The target was the hydrogenase maturation nickel metallochaperone HypA from the DPANN group.

Target sequence: MHEIAVANRIIEEAKRQKEDVRALKVEVGELAEISAKEVEEALKQMVDWEVEVGFVESKIKCSCGFEGRARIVDRGHGYCVFNCPDCGASGKSMSVLEGGEIKIVGVG

Starting minibinder sequence: QIVTMDPEKAINKQVNIGAEDGYYYLAFISVDEDGTYIATAELVDALTGEILAPNLIMRLVKIEDEENTYRLEVIEQLPQ

In silico complex, binder last:
């Protein structure tokens, strides 16, 4: 299951950062292929640490000149479809500046 | 790799699709002249943003008897 694989990667990275982990803070980007809720649920099932999962709003820059929050076209388990809200169809000429990743932001 | 989504909603758009081992495909979905859904993609580490495979071309192959369910099949990999 993809969410378990991602959660396992997060747990292993946290253990790499600190020998005796008791708390974990993660941020999940708006455009990530799994939601903050899915990440939180997986982590809480896999460790007994204090887990906090936050959300990061997306920011894209499009060749059409738009810079701002991406438009979410569709989302489901294991995927997120998005585009530029201004030009609508030119996804490959766009870069994601924020909200595309899953980040560990605190380990305690 | 299997995804359940309506590819008509993804045509000419970006899609992040979960892959194995905590990676994902950063893909652009198009339709070829035969009506086949094509993903032009990078394989990306979900935690670091590292590009592990930069030039994938994949076909979405419909899985019979399941609604909007597709297998991603690599048809071309360009050298790094």
């Amino acid at each position: 299951m993809h969410e378990i694989a991602v959660a396992n990667r997060i747990i292993e990275e946290a253990k790499r950062q600190k020998e005796d982990v008791r708390a974990l803070k993660v941020e999940v980007g708006e455009l990530a292929e799994i939601s903050a809720k899915e990440v939180e649920e997986a982590l809480k099932q896999m460790v007994d640490w204090e887990v906090e999962v936050g959300f990061v709003e997306s920011k894209i820059k499009c060749s059409c000149g738009f810079e701002g929050r991406a438009r979410i076209v569709d989302r489901g388990h294991g995927y997120c479809v998005f585009n530029c809200p201004d030009c609508g169809a030119s996804g490959k000429s766009m870069s994601v500046l924020e909200g595309g990743e899953i980040k560990i932001v605190g380990v305690g | 790799q299997i995804v359940t989504m309506d590819p008509e909603k993804a045509i000419n758009k970006q899609v992040n699709i979960g892959a194995e081992d905590g990676y994902y495909y950063l893909a652009f979905i198009s339709v070829d002249e035969d009506g086949t859904y094509i993903a032009t993609a990078e394989l990306v580490d979900a935690l670091t943003g590292e590009i592990l495979a930069p030039n994938l071309i994949m076909r979405l192959v419909k899985i019979e008897d399941e609604e909007n369910t597709y297998r991603l099949e690599v048809i071309e990999q360009l050298p790094q």

Binding was never measured, and every structure and effect described here came from a model's predictions.

## Mutant 1

The binder's Lys13, a loop residue lying against the target's Val73, Val81 and Asn83, was changed to Ala, as was Glu76, which had no stable target contact. The mutant ranked higher than the starting design and became the reference, the design on which further changes were made. Ala13 only grazed the target, while neighbouring Asn12 gained a backbone hydrogen bond to the target's Ser90. Removing a long, charged side chain may have let the loop settle, although the two changes were not tested separately.

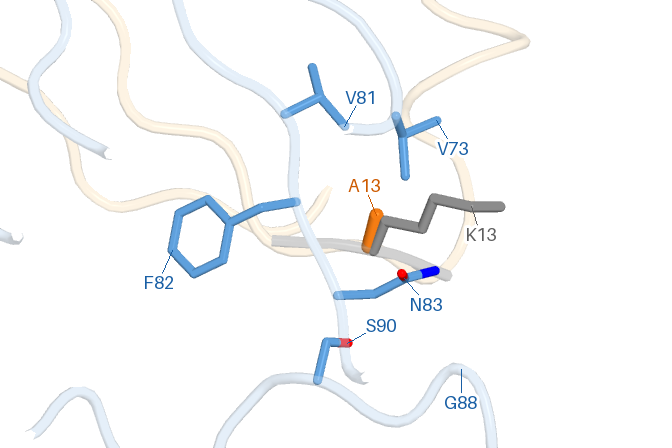
Lys13 to Ala near the target's Val73, Val81 and Asn83, with the old side chain gray, the new one orange and target residues blue. Here and below, any dashes link polar atoms that lie close in one sampled model; some don't hold up in repeat predictions, and the text doesn't count them.

## Mutant 2

In the binder's second strand, Val15 and Asn16 both became Ile. Val15 had touched the target's Val81, and Asn16 had hydrogen-bonded to the backbones of Leu31 and Cys80. The ranking was essentially unchanged, so the reference stayed. Ile15 also reached the target's Tyr79, while Ile16 kept the Cys80 bond and traded the other for packing against Leu31, Glu33 and Phe82. Gains and losses, including some elsewhere, apparently balanced.

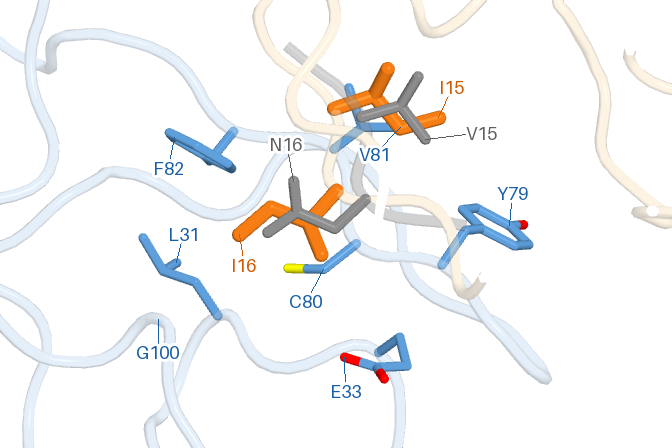
Val15 to Ile and Asn16 to Ile, with the target's Leu31, Tyr79, Cys80 and Phe82.

## Mutant 3

Three binder changes were combined: Met5 to Ile, Ile17 to Pro and Tyr24 to Phe. Met5 had rested on the target's Tyr79 and Tyr24 on Glu33, while Ile17 had brushed Glu33, Gly78 and Tyr79. This mutant ranked far lower, and the model could not place it reliably on the target. Proline lacks an amide hydrogen and may have distorted the second strand, but its effect was not isolated.

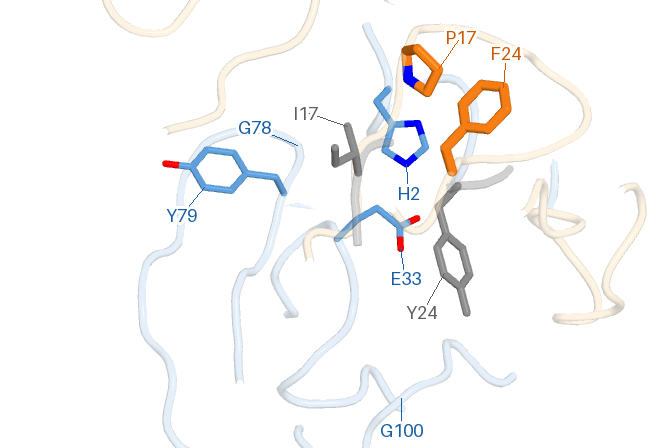
Ile17 to Pro and Tyr24 to Phe, laid onto the reference pose near the target's Glu33, Gly78 and Tyr79.

## Mutant 4

The binder's Asn12, with its backbone bond to the target's Ser90, became Ile. Ile17 became Val, and Tyr23, in light contact with the target's His2, Arg9 and Glu33, became Asp. The result ranked far below the reference, again with no dependable pose. There were therefore no new contacts to show which change was responsible.

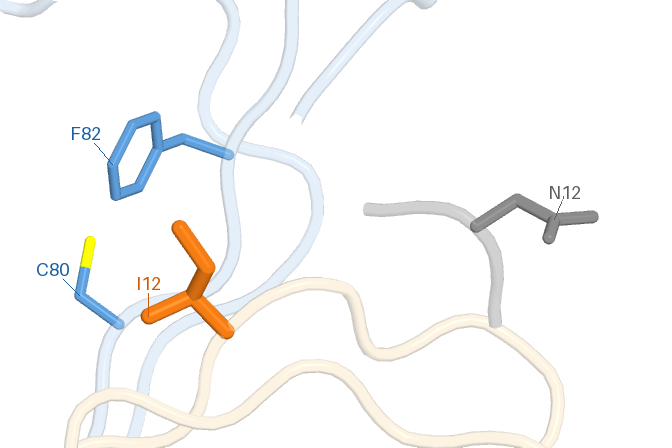
Asn12 to Ile, laid onto the reference pose beside the target's Cys80 and Phe82.

## Mutant 5

Ile17 to Thr was paired with Tyr23 to Asp, replacing two binder strand residues that only skimmed the target around Glu33. The pair ranked far lower. The binder adopted a different pose, with Thr17 making no lasting contact and Asp23 grazing the target's Phe82 and Gly91. Ile17 may have supported the strand, or Asp23 may have been repelled by the target's Glu33.

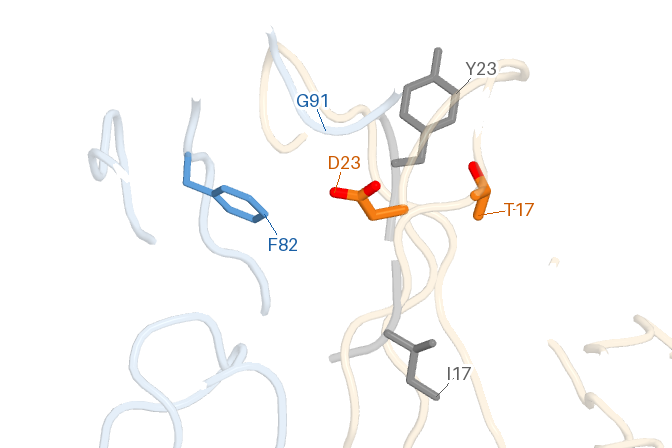
Ile17 to Thr and Tyr23 to Asp, with the old binder laid onto the new pose near the target's Phe82 and Gly91.

## Mutant 6

The next binder changes were Asn12 to Asp, Gly22 to Ala and Tyr23 to Thr. Asn12 and Gly22 had made backbone hydrogen bonds to the target's Ser90 and Arg9, respectively, and Tyr23 had only slight contacts. Ranking higher, this mutant became the reference. Asp12 kept its bond and Thr23 remained peripheral, while Ala22 packed against Val6 and Arg9 on the target's helix. Its methyl group plausibly filled a small gap, although the three changes shared the credit. The binder's Ala46 lost a backbone bond to the target's Ile102.

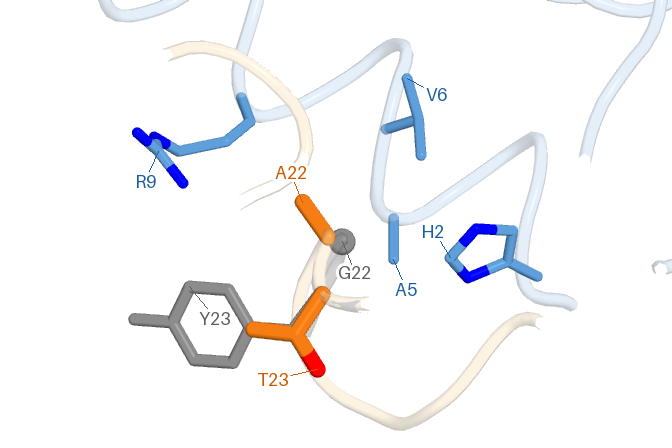
Gly22 to Ala and Tyr23 to Thr, facing the target's His2, Ala5, Val6 and Arg9.

## Mutant 7

Thr40, a binder strand residue without a persistent target contact, became Glu. Ala46, in a loop just reaching the target's Glu33 and Ile102, became Val. The mutant ranked higher and took over as the reference. Glu40 formed a salt bridge with the target's Lys92, and Val46 packed against Val6 and Ile102. Charge pairing, fuller hydrophobic contact or both probably outweighed the loss of the bond from the binder's Asp12 to Ser90.

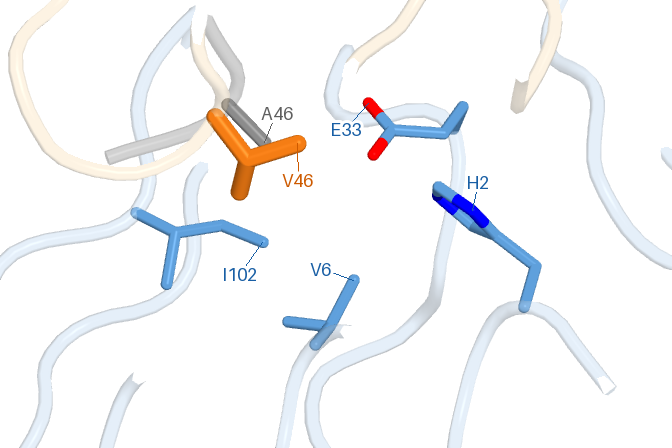
Ala46 to Val among the target's His2, Val6, Glu33 and Ile102.

## Mutant 8

The binder's Gln14, which lay against the target's Phe82 and paired with its backbone, became Phe, and the lightly touching Ile17 became Ser. These changes ranked far lower. The pose shifted, and neither new residue held a target contact, suggesting disrupted strand pairing. Every mutant replacing Ile17 had fared very poorly, though each carried other changes.

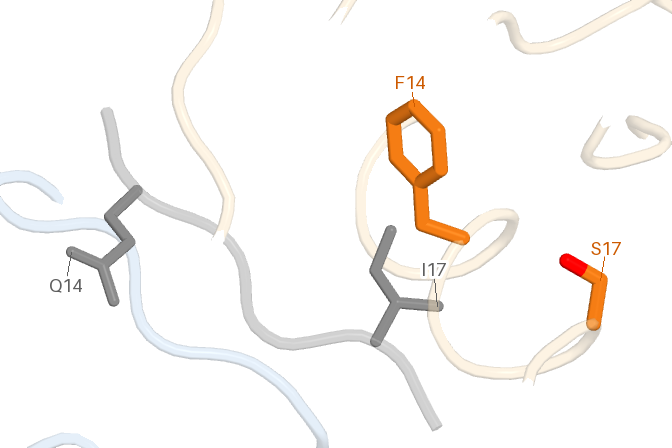
Gln14 to Phe and Ile17 to Ser, with the old binder laid onto the new pose and no target residue close enough to draw.

## Mutant 9

Ala19 to Lys was combined with Tyr24 to Phe. In the reference, the binder's Ala19 had a backbone bond to the target's His2, and Tyr24 lay on Glu33. The mutant ranked lower. Both contacts survived, so they did not explain the decline.

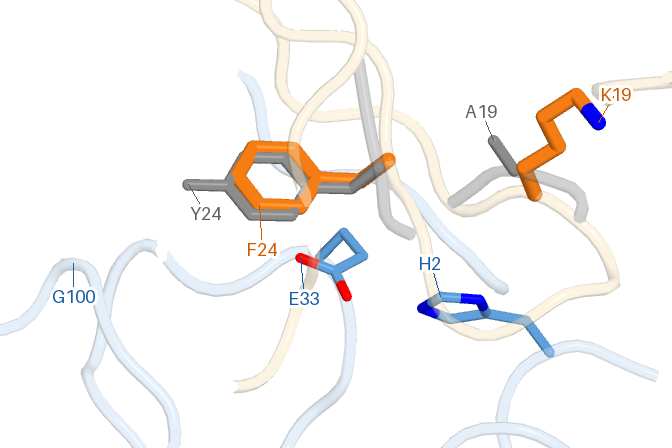
Ala19 to Lys and Tyr24 to Phe near the target's His2 and Glu33.

## Mutant 10

The binder's Met5 became Leu, Asp12 returned to Asn, and Gln14 became Val. The old residues had, respectively, packed on the target's Tyr79, skimmed the loop around Ser90, and paired with Phe82. The combination ranked below the reference. Yet Leu5 kept its contact, Asn12 regained the Ser90 bond, and Val14 added packing against Ser90 and Met94. The binder's Phe28 slipped off the target's Lys92 and onto Ser90, but no clear cause emerged.

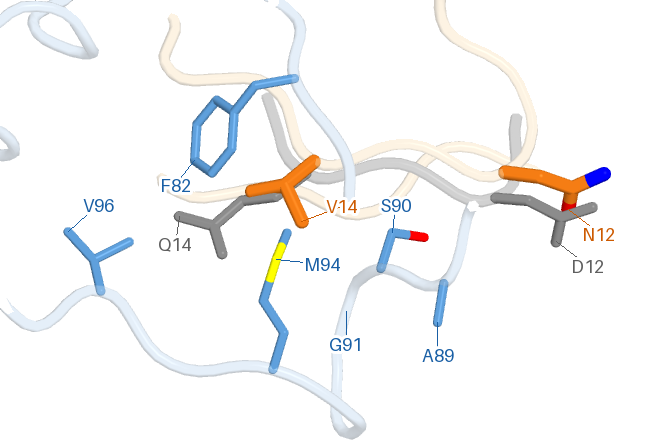
Asp12 to Asn and Gln14 to Val, with the target's Phe82, Ser90 and Met94.

## Mutant 11

Methionine replaced both the binder's Phe28, which covered the target's Gly91 and Lys92, and Glu40, the salt-bridge partner of Lys92. The design ranked lower. Neither methionine engaged the target steadily, and the binder's Ala22 lost its helix contacts. Flexible, neutral side chains seemed poor substitutes for a flat ring and a complementary charge.

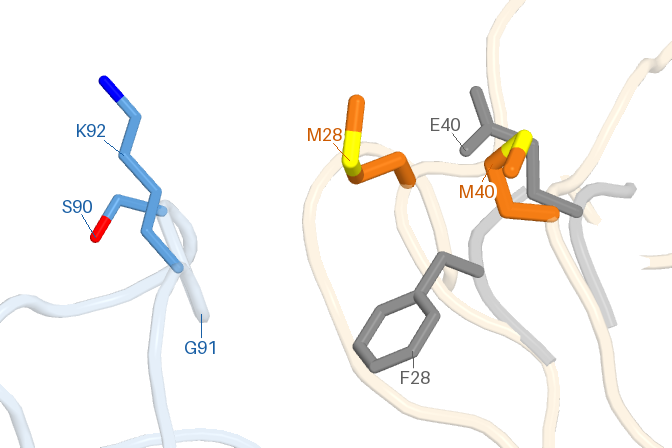
Phe28 to Met and Glu40 to Met beside the target's Ser90, Gly91 and Lys92.

## Mutant 12

The binder's Ala22, set against the target's Val6 and Arg9, became Leu, while Thr48, at the fringe of Arg9, became Gln. A far lower ranking followed. Gln48 remained marginal, and Leu22 touched the target's Ala5 and Arg9 but not Val6. Leucine was probably too large for the space alanine had occupied.

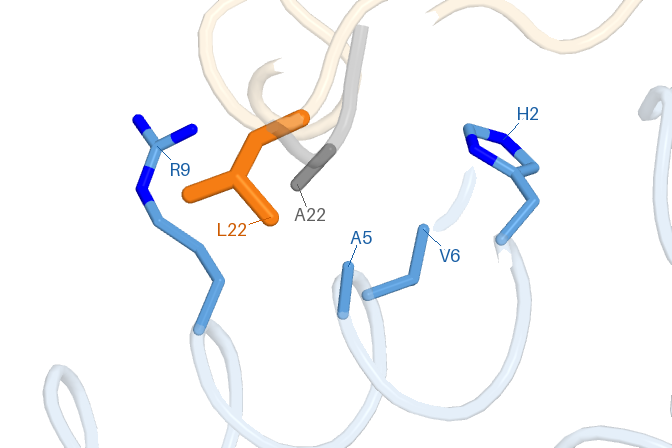
Ala22 to Leu against the target's Ala5, Val6 and Arg9.

## Mutant 13

This mutant combined Val15 to Ile, Ala22 to Gly and Glu40 to Ile. These binder residues had contacted the target's Val81, its helix at Val6 and Arg9, and Lys92, respectively. It ranked lower. Ile15 again reached the target's Tyr79, but Gly22 offered only a backbone bond to Arg9, and Ile40 made no stable contact. Since Ile15 had been tolerated in mutant 2, the lost methyl group and salt bridge were the likelier causes.

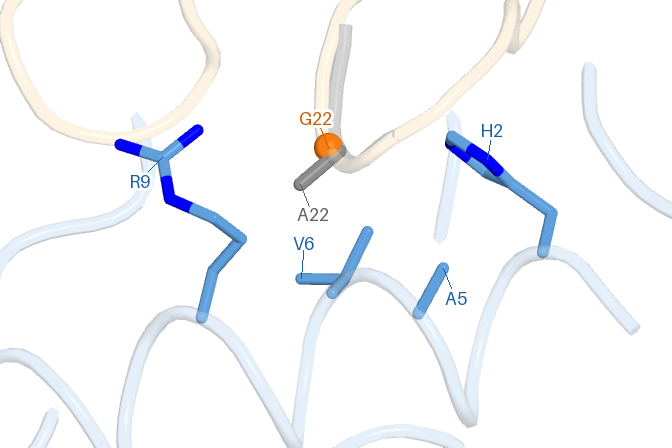
Ala22 to Gly near the target's Val6 and Arg9.

## Mutant 14

The binder's Ala19, bonded through its backbone to the target's His2, became Leu. Leu47, a loop residue resting on the target's Arg9 and Ile10, became Lys. The pair ranked far below the reference. Both new residues made only glancing contact, and the binder's Ala22 and Tyr24 lost their packing. Lysine beside the target's Arg9 plausibly replaced hydrophobic contact with repulsion, though Leu19 may also have contributed.

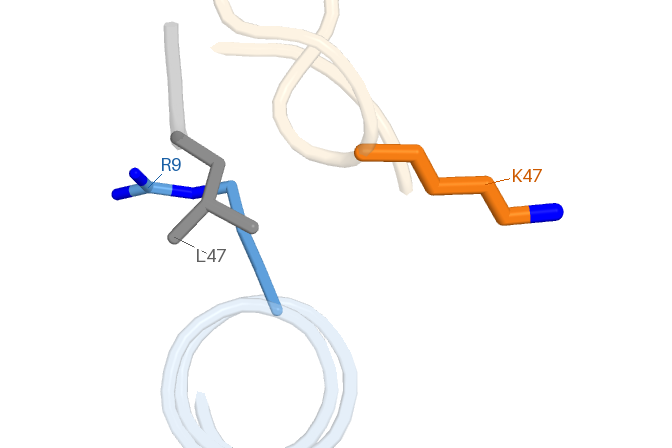
Leu47 to Lys near the target's Arg9, with the old binder laid onto the new pose.

## Mutant 15

Ala22 to Val and Phe28 to Arg altered the binder's contacts with the target's Val6 and Arg9 and with Gly91 and Lys92, respectively. The mutant ranked lower. Val22 lost the packing alanine had made, again suggesting limited room. Arg28 hydrogen-bonded to the target's Gly91 backbone and touched Lys92, but the Glu40 salt bridge disappeared, perhaps because arginine competed for the binder's own glutamate.

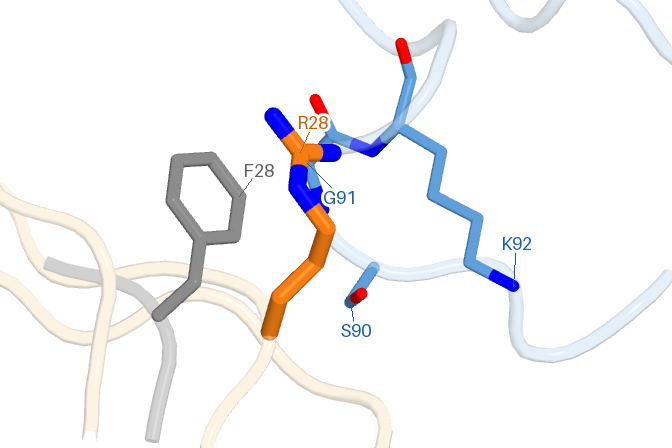
Phe28 to Arg beside the target's Ser90, Gly91 and Lys92.

## Mutant 16

Three consecutive binder residues changed: Asp45 to Leu, Val46 to Leu and Leu47 to Val. Asp45 had formed a salt bridge with the target's Arg9, Val46 had touched Val6 and Ile102, and Leu47 had touched Arg9 and Ile10. Together they ranked lower. Leu45 merely packed against Arg9, and Leu46 lost Ile102, although Val47 additionally reached the target's Glu13 and Ile104. The extra packing apparently did not offset the lost charge pair and the loss of the binder's Ala22 contacts.

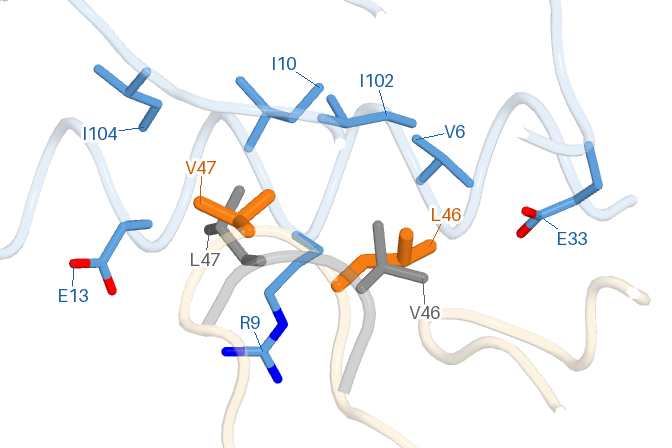
Val46 to Leu and Leu47 to Val, with the target's Val6, Arg9, Ile10 and Ile102.

## Mutant 17

The binder's Lys9, lying against the target's Asp74, became Arg. Gln14, paired with the target's Phe82, became Ile, and Ala22, against Val6 and Arg9, became Asn. This design ranked far lower. Arg9 of the binder nevertheless gained a salt bridge to Asp74, Ile14 reached the target's Met94, and Asn22 hydrogen-bonded to the Val6 backbone. These contacts did not account for the drop, but it was consistent with other mutants that enlarged position 22 or replaced Gln14.

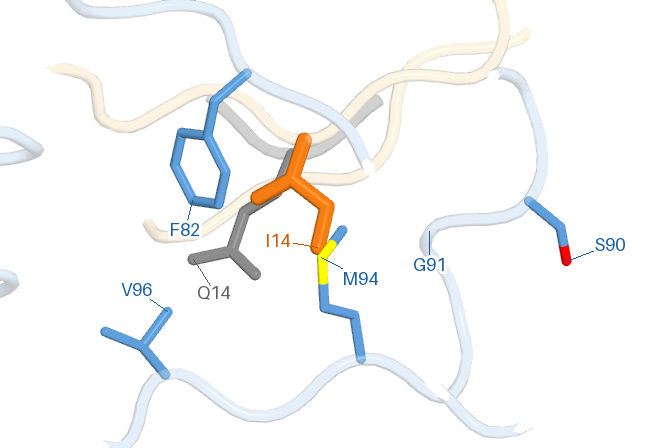
Gln14 to Ile near the target's Phe82, Gly91 and Met94.

## What the predictions favored

Mutant 7 was the best design overall, ranking far higher than the start with a confidently predicted interface. It carried Asn12 to Asp, Lys13 to Ala, Gly22 to Ala, Tyr23 to Thr, Thr40 to Glu, Ala46 to Val and Glu76 to Ala.

Final sequence: QIVTMDPEKAIDAQVNIGAEDATYYLAFISVDEDGTYIAEAELVDVLTGEILAPNLIMRLVKIEDEENTYRLEVIAQLPQ

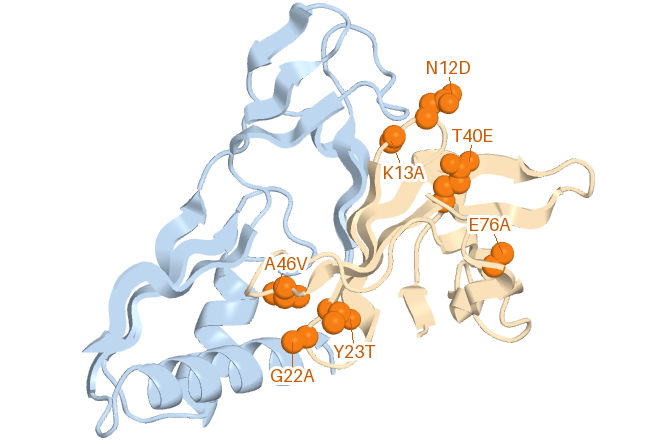
The final complex, with the target pale blue, the binder pale orange and side chains that differ from the start shown as orange spheres.

The predictions favored a binder strand whose backbone at Gln14, Asn16 and Gly18 paired with the target's Phe82, Cys80 and Gly78. Alongside it, the binder's hydrophobic Val3 and Met5 covered the target's Tyr79, and Ala10 and Val15 covered Val81. Against the target's helix and nearby Ile102, they favored a small Ala22 and the aliphatic Val46 and Leu47. The binder's acidic Asp45 and Glu40 matched the target's Arg9 and Lys92, while the aromatic Tyr24 and Phe28 lay on Glu33 and the Gly91 loop.

Because changes were always combined, the cautions remained inferences. The predictions disfavored replacing the binder's Gln14 or Ile17, enlarging Ala19 or Ala22, removing either salt bridge, and placing Asp at position 23 or a positive charge at 28 or 47. Extra contacts alone did not reliably raise the ranking.